Tuning a helical minibinder against Immunity protein 50

The target is Immunity protein 50, modelled here with this sequence: MKNWNDLDGSIFFNKIFSQPIEIGKAYIHSLGIENDQPSFGIGFDIPDFPDVLPEKWKNKGYNTCRIALSCSEISNLKIVNLPRRDIFRINIKRENGYFFLSANSKNASMELKAKWLSMKGPTVYINSPEPGDHNWADNTL

The starting design is a three-helix minibinder of 83 residues: SEELKEFIKKNIEIMKMSDEELIEKMDDIKLYLDYVEEKVKEYERTGGEDVKELTREARSQLKQAQRKYNDRKELWENEFGDN

The predicted pose of the binder on its target:
């Protein structure tokens, strides 16, 4: 899959960005596991910001866009380290009716297989970054 | 129970729907999901051992379909509503 716009659940995302947004960099801020479903959630910020704003978002000072991935009927979940303030590169491949998700940073990785994958959000907020926060420099392989 | 198997099958069909189709059929899907919720509750209260595992599977699949519906409903009401 090439663009965030291609995901199930992306209908609102498609309306607030005038151009397709490639899947790539993510500042991951939360992970959720429901092991008895089984399901996995990834909450993150992207470096892109909407250029077609809904009226209720205008003139509020919002500067950061947040989305999530909701994965269900998952298997083969592997998580290696979870360093704070790393930028991850997300990749999503569709093969044989399944989704294969990976996220890799300088210091960490995660991967899983899912039957269903959906976008949640987007939302926007005011991020007041501190030194080293949301460093969008890409150091992944 | 054939009824529980049919619920699972139809809930998977909801999981396969495009965003546009789900939003178009939102009222019908809500009526269906509310009906299935009541039926699954009935099986959970009164079902015998012979349907216990199938009832759990139906509850799990219903939860997924309800989540998808609620996520799209929230998007529609908050971002695409005429208000």
């Amino acid at each position: 899959m090439k663009n965030w716009n291609d995901l199930d659940g992306s209908i609102f995302f498609n309306k607030i960005f005038s151009q397709p947004i490639e899947i790539g960099k993510a500042y991951i801020h939360s992970l959720g596991i429901e092991n008895d479903q089984p399901s996995f959630g990834i909450g993150f910020d992207i470096p892109d910001f909407p250029d077609v704003l809904p009226e209720k978002w205008k003139n509020k000072g919002y500067n950061t866009c947040r989305i999530a991935l909701s994965c269900s009927e998952i298997s083969n979940l592997k998580i290696v380290n979870l360093p704070r303030r790393d930028i991850f590169r997300i990749n999503i491949k569709r093969e044989n009716g399944y989704f294969f998700l990976s996220a890799n940073s300088k210091n960490a990785s995660m991967e899983l297989k899912a039957k269903w994958l959906s976008m949640k959000g987007p939302t926007v907020y005011i991020n007041s970054p501190e030194p080293g926060d949301h460093n969008w420099a890409d150091n992944t392989l | 129970s054939e009824e529980l198997k049919e619920f699972i099958k139809k809930n998977i069909e909801i999981m396969k729907m495009s965003d546009e189709e789900l939003i178009e059929k939102m009222d019908d899907i809500k009526l269906y999901l509310d009906y299935v919720e009541e039926k699954v509750k009935e099986y959970e209260r009164t079902g015998g051992e012979d349907v216990k595992e199938l009832t759990r599977e139906a509850r799990s699949q219903l939860k997924q379909a309800q989540r998808k519906y609620n996520d799209r409903k929230e998007l529609w009401e908050n971002e695409f509503g005429d208000n």

All the structures below are computational predictions, and the outcomes are calculated from their interfaces rather than measured.

Each binder helix touches the target. On the first, Ile12, Met15 and Lys16 rest against the target's Trp116. On the second, Asp19 hydrogen-bonds to the backbone of the target's Gly9, Ser10 and Ile11, while the binder's Glu20 and Ile23 lean on that same isoleucine.

The third helix covers the most ground. Its Gln64 hydrogen-bonds to target Ser72, Arg67 forms a salt bridge with target Glu34, and Lys68 and Arg72 pair with target Asp8. Near its end, Leu75 and Glu79 lie against target Phe12, and Phe80 meets target Lys15.

1. The first change is F80E, and it comes out behind the starting design in the prediction. The binder's phenylalanine rests against target Lys15, whereas the glutamate version cannot be placed reliably. An acid beside a lysine looks attractive, but much of a lysine side chain is hydrocarbon, which may be better served by a ring. The starting design stays.

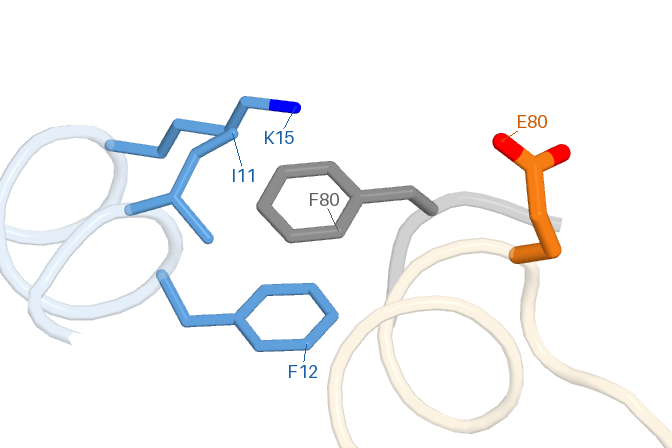
F80E near target Ile11, Phe12 and Lys15, with the old side chain in gray, the new one in orange and the target's residues in blue. Only one of the repeated predictions is pictured each time, with dashes for its possible hydrogen bonds; the text counts only contacts that most of the models share.

2. One position earlier, E79F is predicted to boost binding. The glutamate touches target Phe12 and forms a salt bridge with target Lys56. Phenylalanine gives up the bridge, keeps Phe12 and also reaches the target's Pro54, Trp57 and Pro122. Covering this cluster of nonpolar rings is probably worth more than the charge pair. This becomes the best design so far.

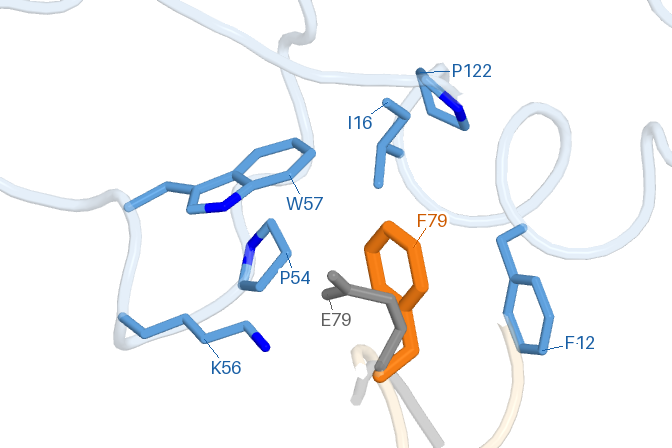
E79F with target Phe12, Ile16, Pro54, Lys56, Trp57 and Pro122.

3. Added to that design, F80Y leaves predicted binding about the same. The binder's Phe80 now touches both Phe12 and Lys15 of the target, and tyrosine does likewise. The shared ring seems to do the work, with the hydroxyl adding little. Phe80 is retained.

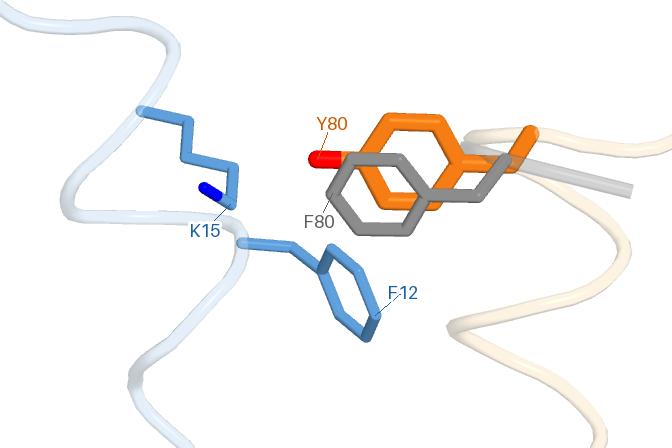
F80Y beside target Phe12 and Lys15.

4. With D71H, also on the third helix, the design falls behind in the prediction. The binder's Asp71 only grazes target Lys120, yet histidine leaves the model without a dependable arrangement. Losing a negative charge near the lysine may matter, as may the added bulk. The change is dropped.

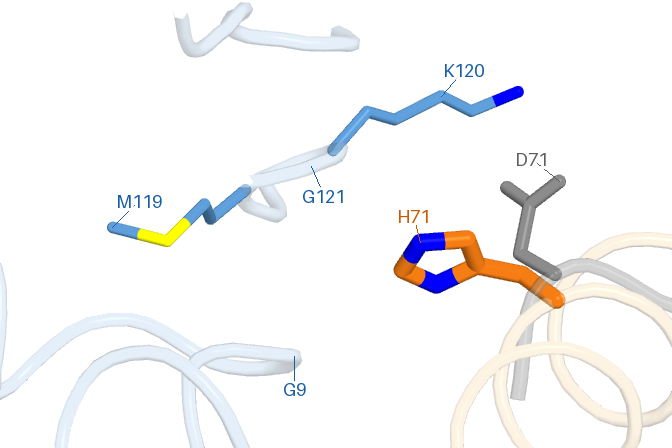
D71H with target Gly9, Met119, Lys120 and Gly121.

5. K68Y is predicted to diminish binding sharply. In the best design so far, the binder's Lys68 makes only glancing contact with target Asp8, and the tyrosine version has no trustworthy placement. So light a contact does not explain so large a loss, though longer-range attraction to the aspartate could contribute. Lys68 stays.

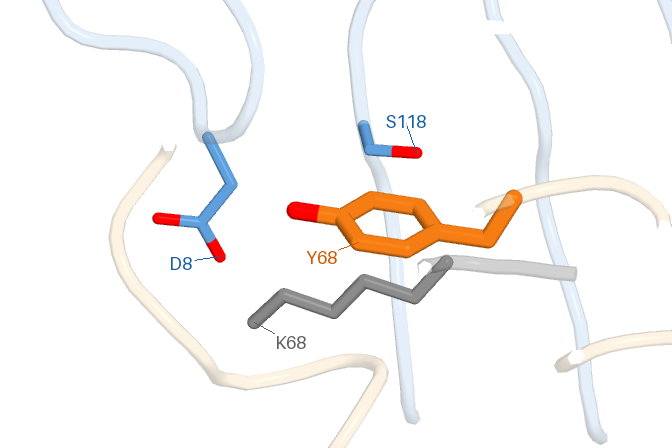
K68Y near target Asp8 and Ser118.

6. The design carrying D71G comes out behind in the prediction. Glycine makes no consistent contact with the target, and the binder's Arg72 loses a hydrogen bond to target Ser118. Glycine tends to loosen helices, but it also shares with histidine the loss of the acid near target Lys120, a plausible common cause. Asp71 is kept.

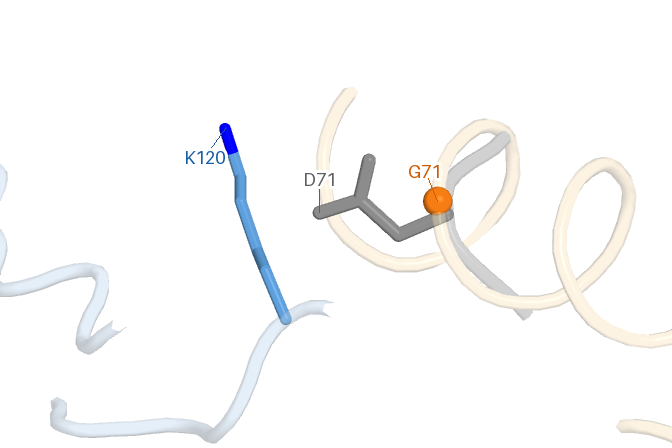
D71G beside target Lys120.

7. On the second helix, D19S puts the design far behind in the prediction. The binder's Asp19 hydrogen-bonds to the backbone of target Gly9, Ser10 and Ile11, right where a target helix begins. Such sites expose backbone NH groups that suit a negatively charged partner. Serine, which yields no convincing pose, is shorter and neutral and probably cannot cap the helix in the same way. The change is discarded.

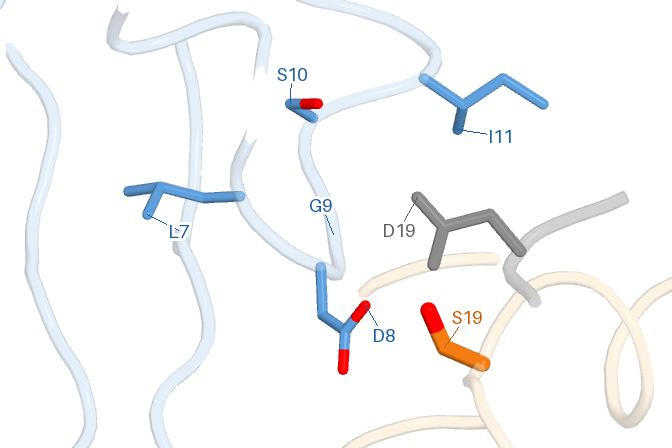
D19S laid onto the earlier design's pose, with target Leu7, Asp8, Gly9, Ser10 and Ile11.

8. Back on the third helix, Q61R is predicted to diminish binding. The glutamine's hydrogen bond to target Glu73 becomes a salt bridge, and the binder's Phe79 gains contact with target Ile16. Both look helpful, so the contacts leave this result unexplained. Gln61 remains.

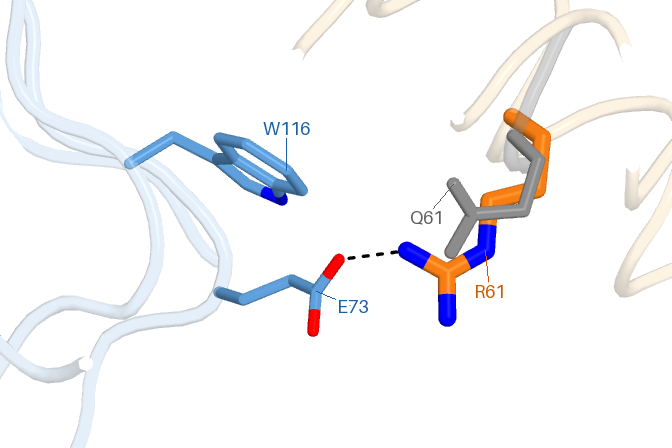
Q61R with target Glu73 and Trp116.

9. D19Y comes out far behind the best design so far in the prediction. The aspartate's bonds to the target backbone from Gly9 to Ile11 give way to an uncertain pose. Tyrosine, like serine, offers a hydroxyl but no charge, and its ring may also crowd the start of the target helix. Asp19 stays.

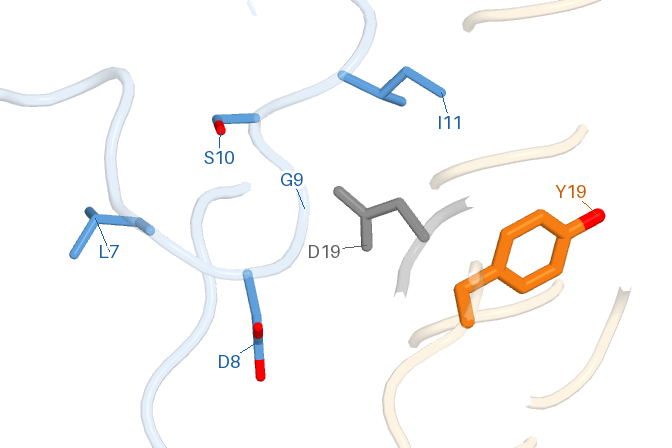
D19Y superimposed on the earlier design's pose, with target Leu7, Asp8, Gly9, Ser10 and Ile11.

10. The change R72M is predicted to diminish binding greatly. The binder's Arg72 lies against target Gly9 and hydrogen-bonds to target Ser118, while the methionine version cannot be positioned with confidence. Methionine is also long and flexible, which suggests that arginine's charged, polar tip is what is missed. Arg72 is retained.

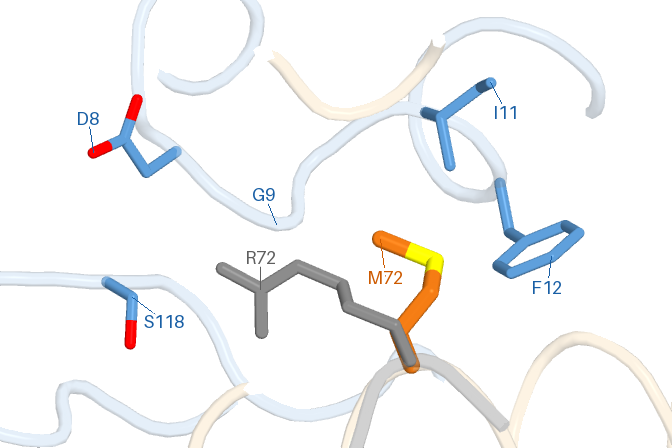
R72M with target Asp8, Gly9, Ile11, Phe12 and Ser118.

11. A turn further along the helix, L75Q comes out far ahead in the prediction. Leucine touches the target's Phe12 and Gly121. Glutamine keeps the Phe12 contact and adds hydrogen bonds to the backbone of target Gly9, Met119 and Gly121. Its amide can both donate and accept, so it likely satisfies backbone groups that leucine can only cover. Elsewhere, the binder's Phe79 reaches target Ile16, and the backbones of its Phe79 and Gly81 bond to target Lys56, although its Phe80 leaves target Lys15. The best design so far is now E79F+L75Q.

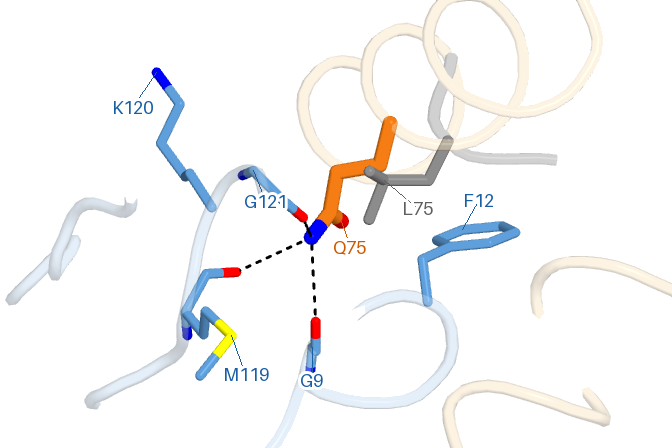
L75Q among target Gly9, Phe12, Met119, Lys120 and Gly121.

12. Q64N is predicted to boost binding further. The binder's Gln64 hydrogen-bonds to target Ser72 and Glu73, and the shorter asparagine keeps only the bond to Glu73. However, the binder's Arg67 now bonds to target Ser72, and its Asp71 to target Ser70. Trimming one side chain may let its neighbours settle into better positions. The change is carried forward with E79F+L75Q.

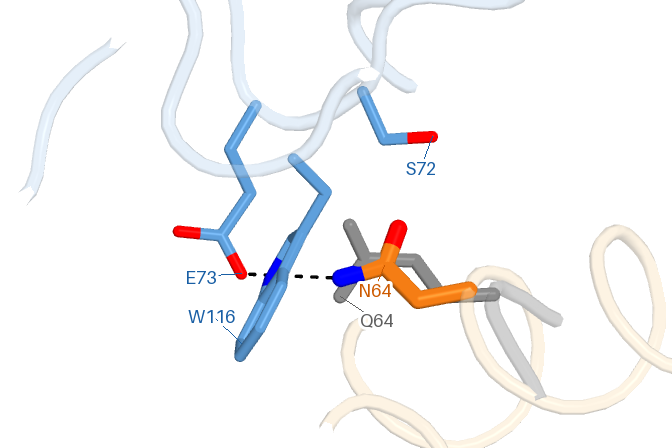
Q64N with target Ser72, Glu73 and Trp116.

13. With Q75M, the design drops behind in the prediction. Methionine fits against target Phe12, Gly121 and Pro122 but makes none of glutamine's backbone hydrogen bonds. The bonds from binder Asp71 to target Ser70 and from binder Asn78 to the backbone of target Pro122 also disappear. As with leucine, nonpolar contact alone seems a poorer match for this site. Gln75 stays.

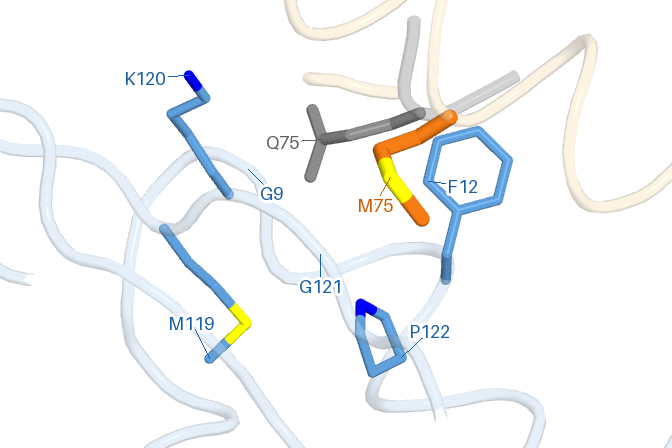
Q75M among target Gly9, Phe12, Met119, Lys120, Gly121 and Pro122.

14. D19Q is predicted to diminish binding severely. Where aspartate holds the backbone of target Gly9, Ser10 and Ile11, glutamine produces no reliable pose. Small, aromatic and amide replacements have all fared alike, suggesting that the site needs a short, charged side chain and that polarity alone is insufficient. The change is dropped.

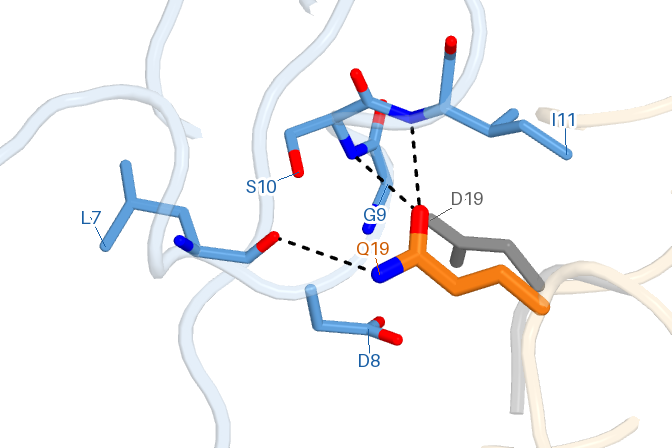
D19Q near target Leu7, Asp8, Gly9, Ser10 and Ile11.

15. The prediction puts R72W far behind the best design so far. Arginine rests on target Gly9, whereas tryptophan meets target Phe12. On the second helix, the binder's Glu20 and Ile23 lose target Ile11, and Ile23 also loses target Phe12. The bulky ring may wedge that helix away, and like methionine it removes the positive charge. Arg72 remains.

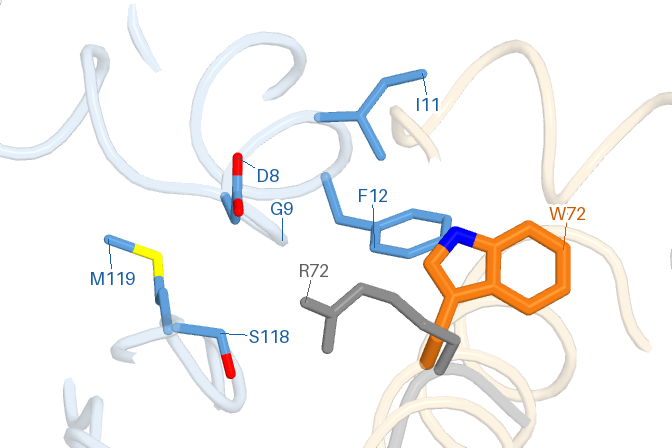
R72W with target Asp8, Gly9, Ile11, Phe12, Ser118 and Met119.

16. W76V comes out roughly level in the prediction. Tryptophan and valine both touch target Phe12, so a smaller nonpolar group appears sufficient. The binder's Arg72, Gln75 and Asn78 lose contacts with target Gly9, Lys120 and Pro122 respectively, at no clear cost. With nothing gained, Trp76 is kept.

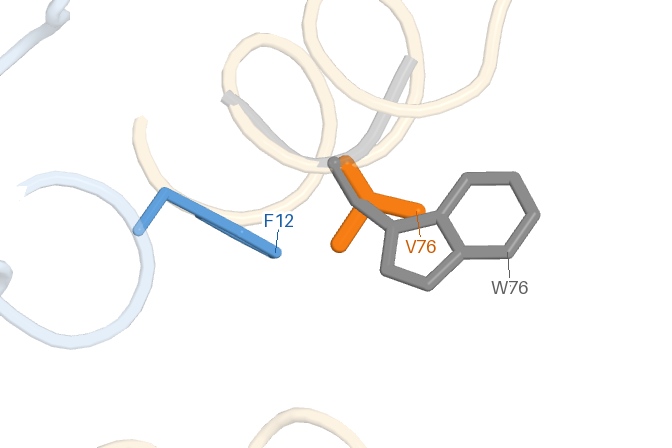
W76V beside target Phe12.

The best design overall is Q64N+L75Q+E79F, which has a confidently modelled interface and comes out far ahead of the start in the prediction. Its sequence is: SEELKEFIKKNIEIMKMSDEELIEKMDDIKLYLDYVEEKVKEYERTGGEDVKELTREARSQLKNAQRKYNDRKEQWENFFGDN

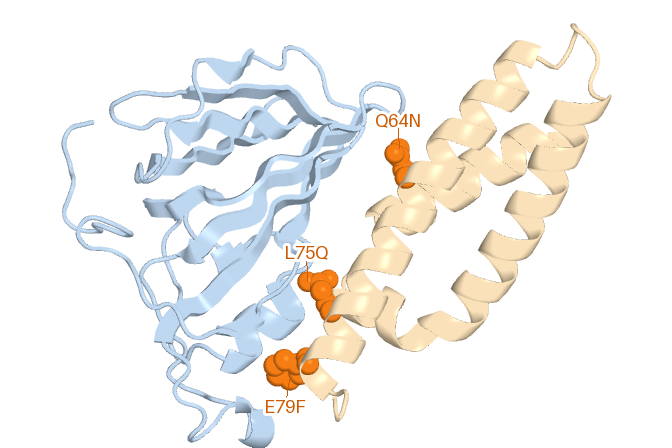
The final complex, with the target in pale blue, the binder in pale orange and the side chains changed by Q64N+L75Q+E79F as orange spheres.

So what does this target want? Above all, the predictions favor side chains that match its exposed backbone. On the binder, that means aspartate at 19 to cap the helix beginning near target Ser10, and glutamine at 75 to link target Gly9, Met119 and Gly121. They also favor nonpolar cover around target Phe12: phenylalanine at binder position 79, an aromatic ring at 80, and either tryptophan or valine at 76. The binder's Met15 and Lys16 on target Trp116, and its Glu20 and Ile23 on target Ile11, add further contact, though no design varies them.

Along the rest of the binder's third helix, the predictions prefer neutral amides facing target Glu73, with glutamine at 61 and asparagine at 64, and they keep the charged Lys68, Asp71 and Arg72. They argue against replacing Asp19, putting large uncharged groups at 68 or 72, making 75 purely nonpolar, or placing an acid at 80. Nor is a salt bridge an automatic gain: at both 61 and 79, the residue that forms one is predicted to bind less well than the neutral alternative.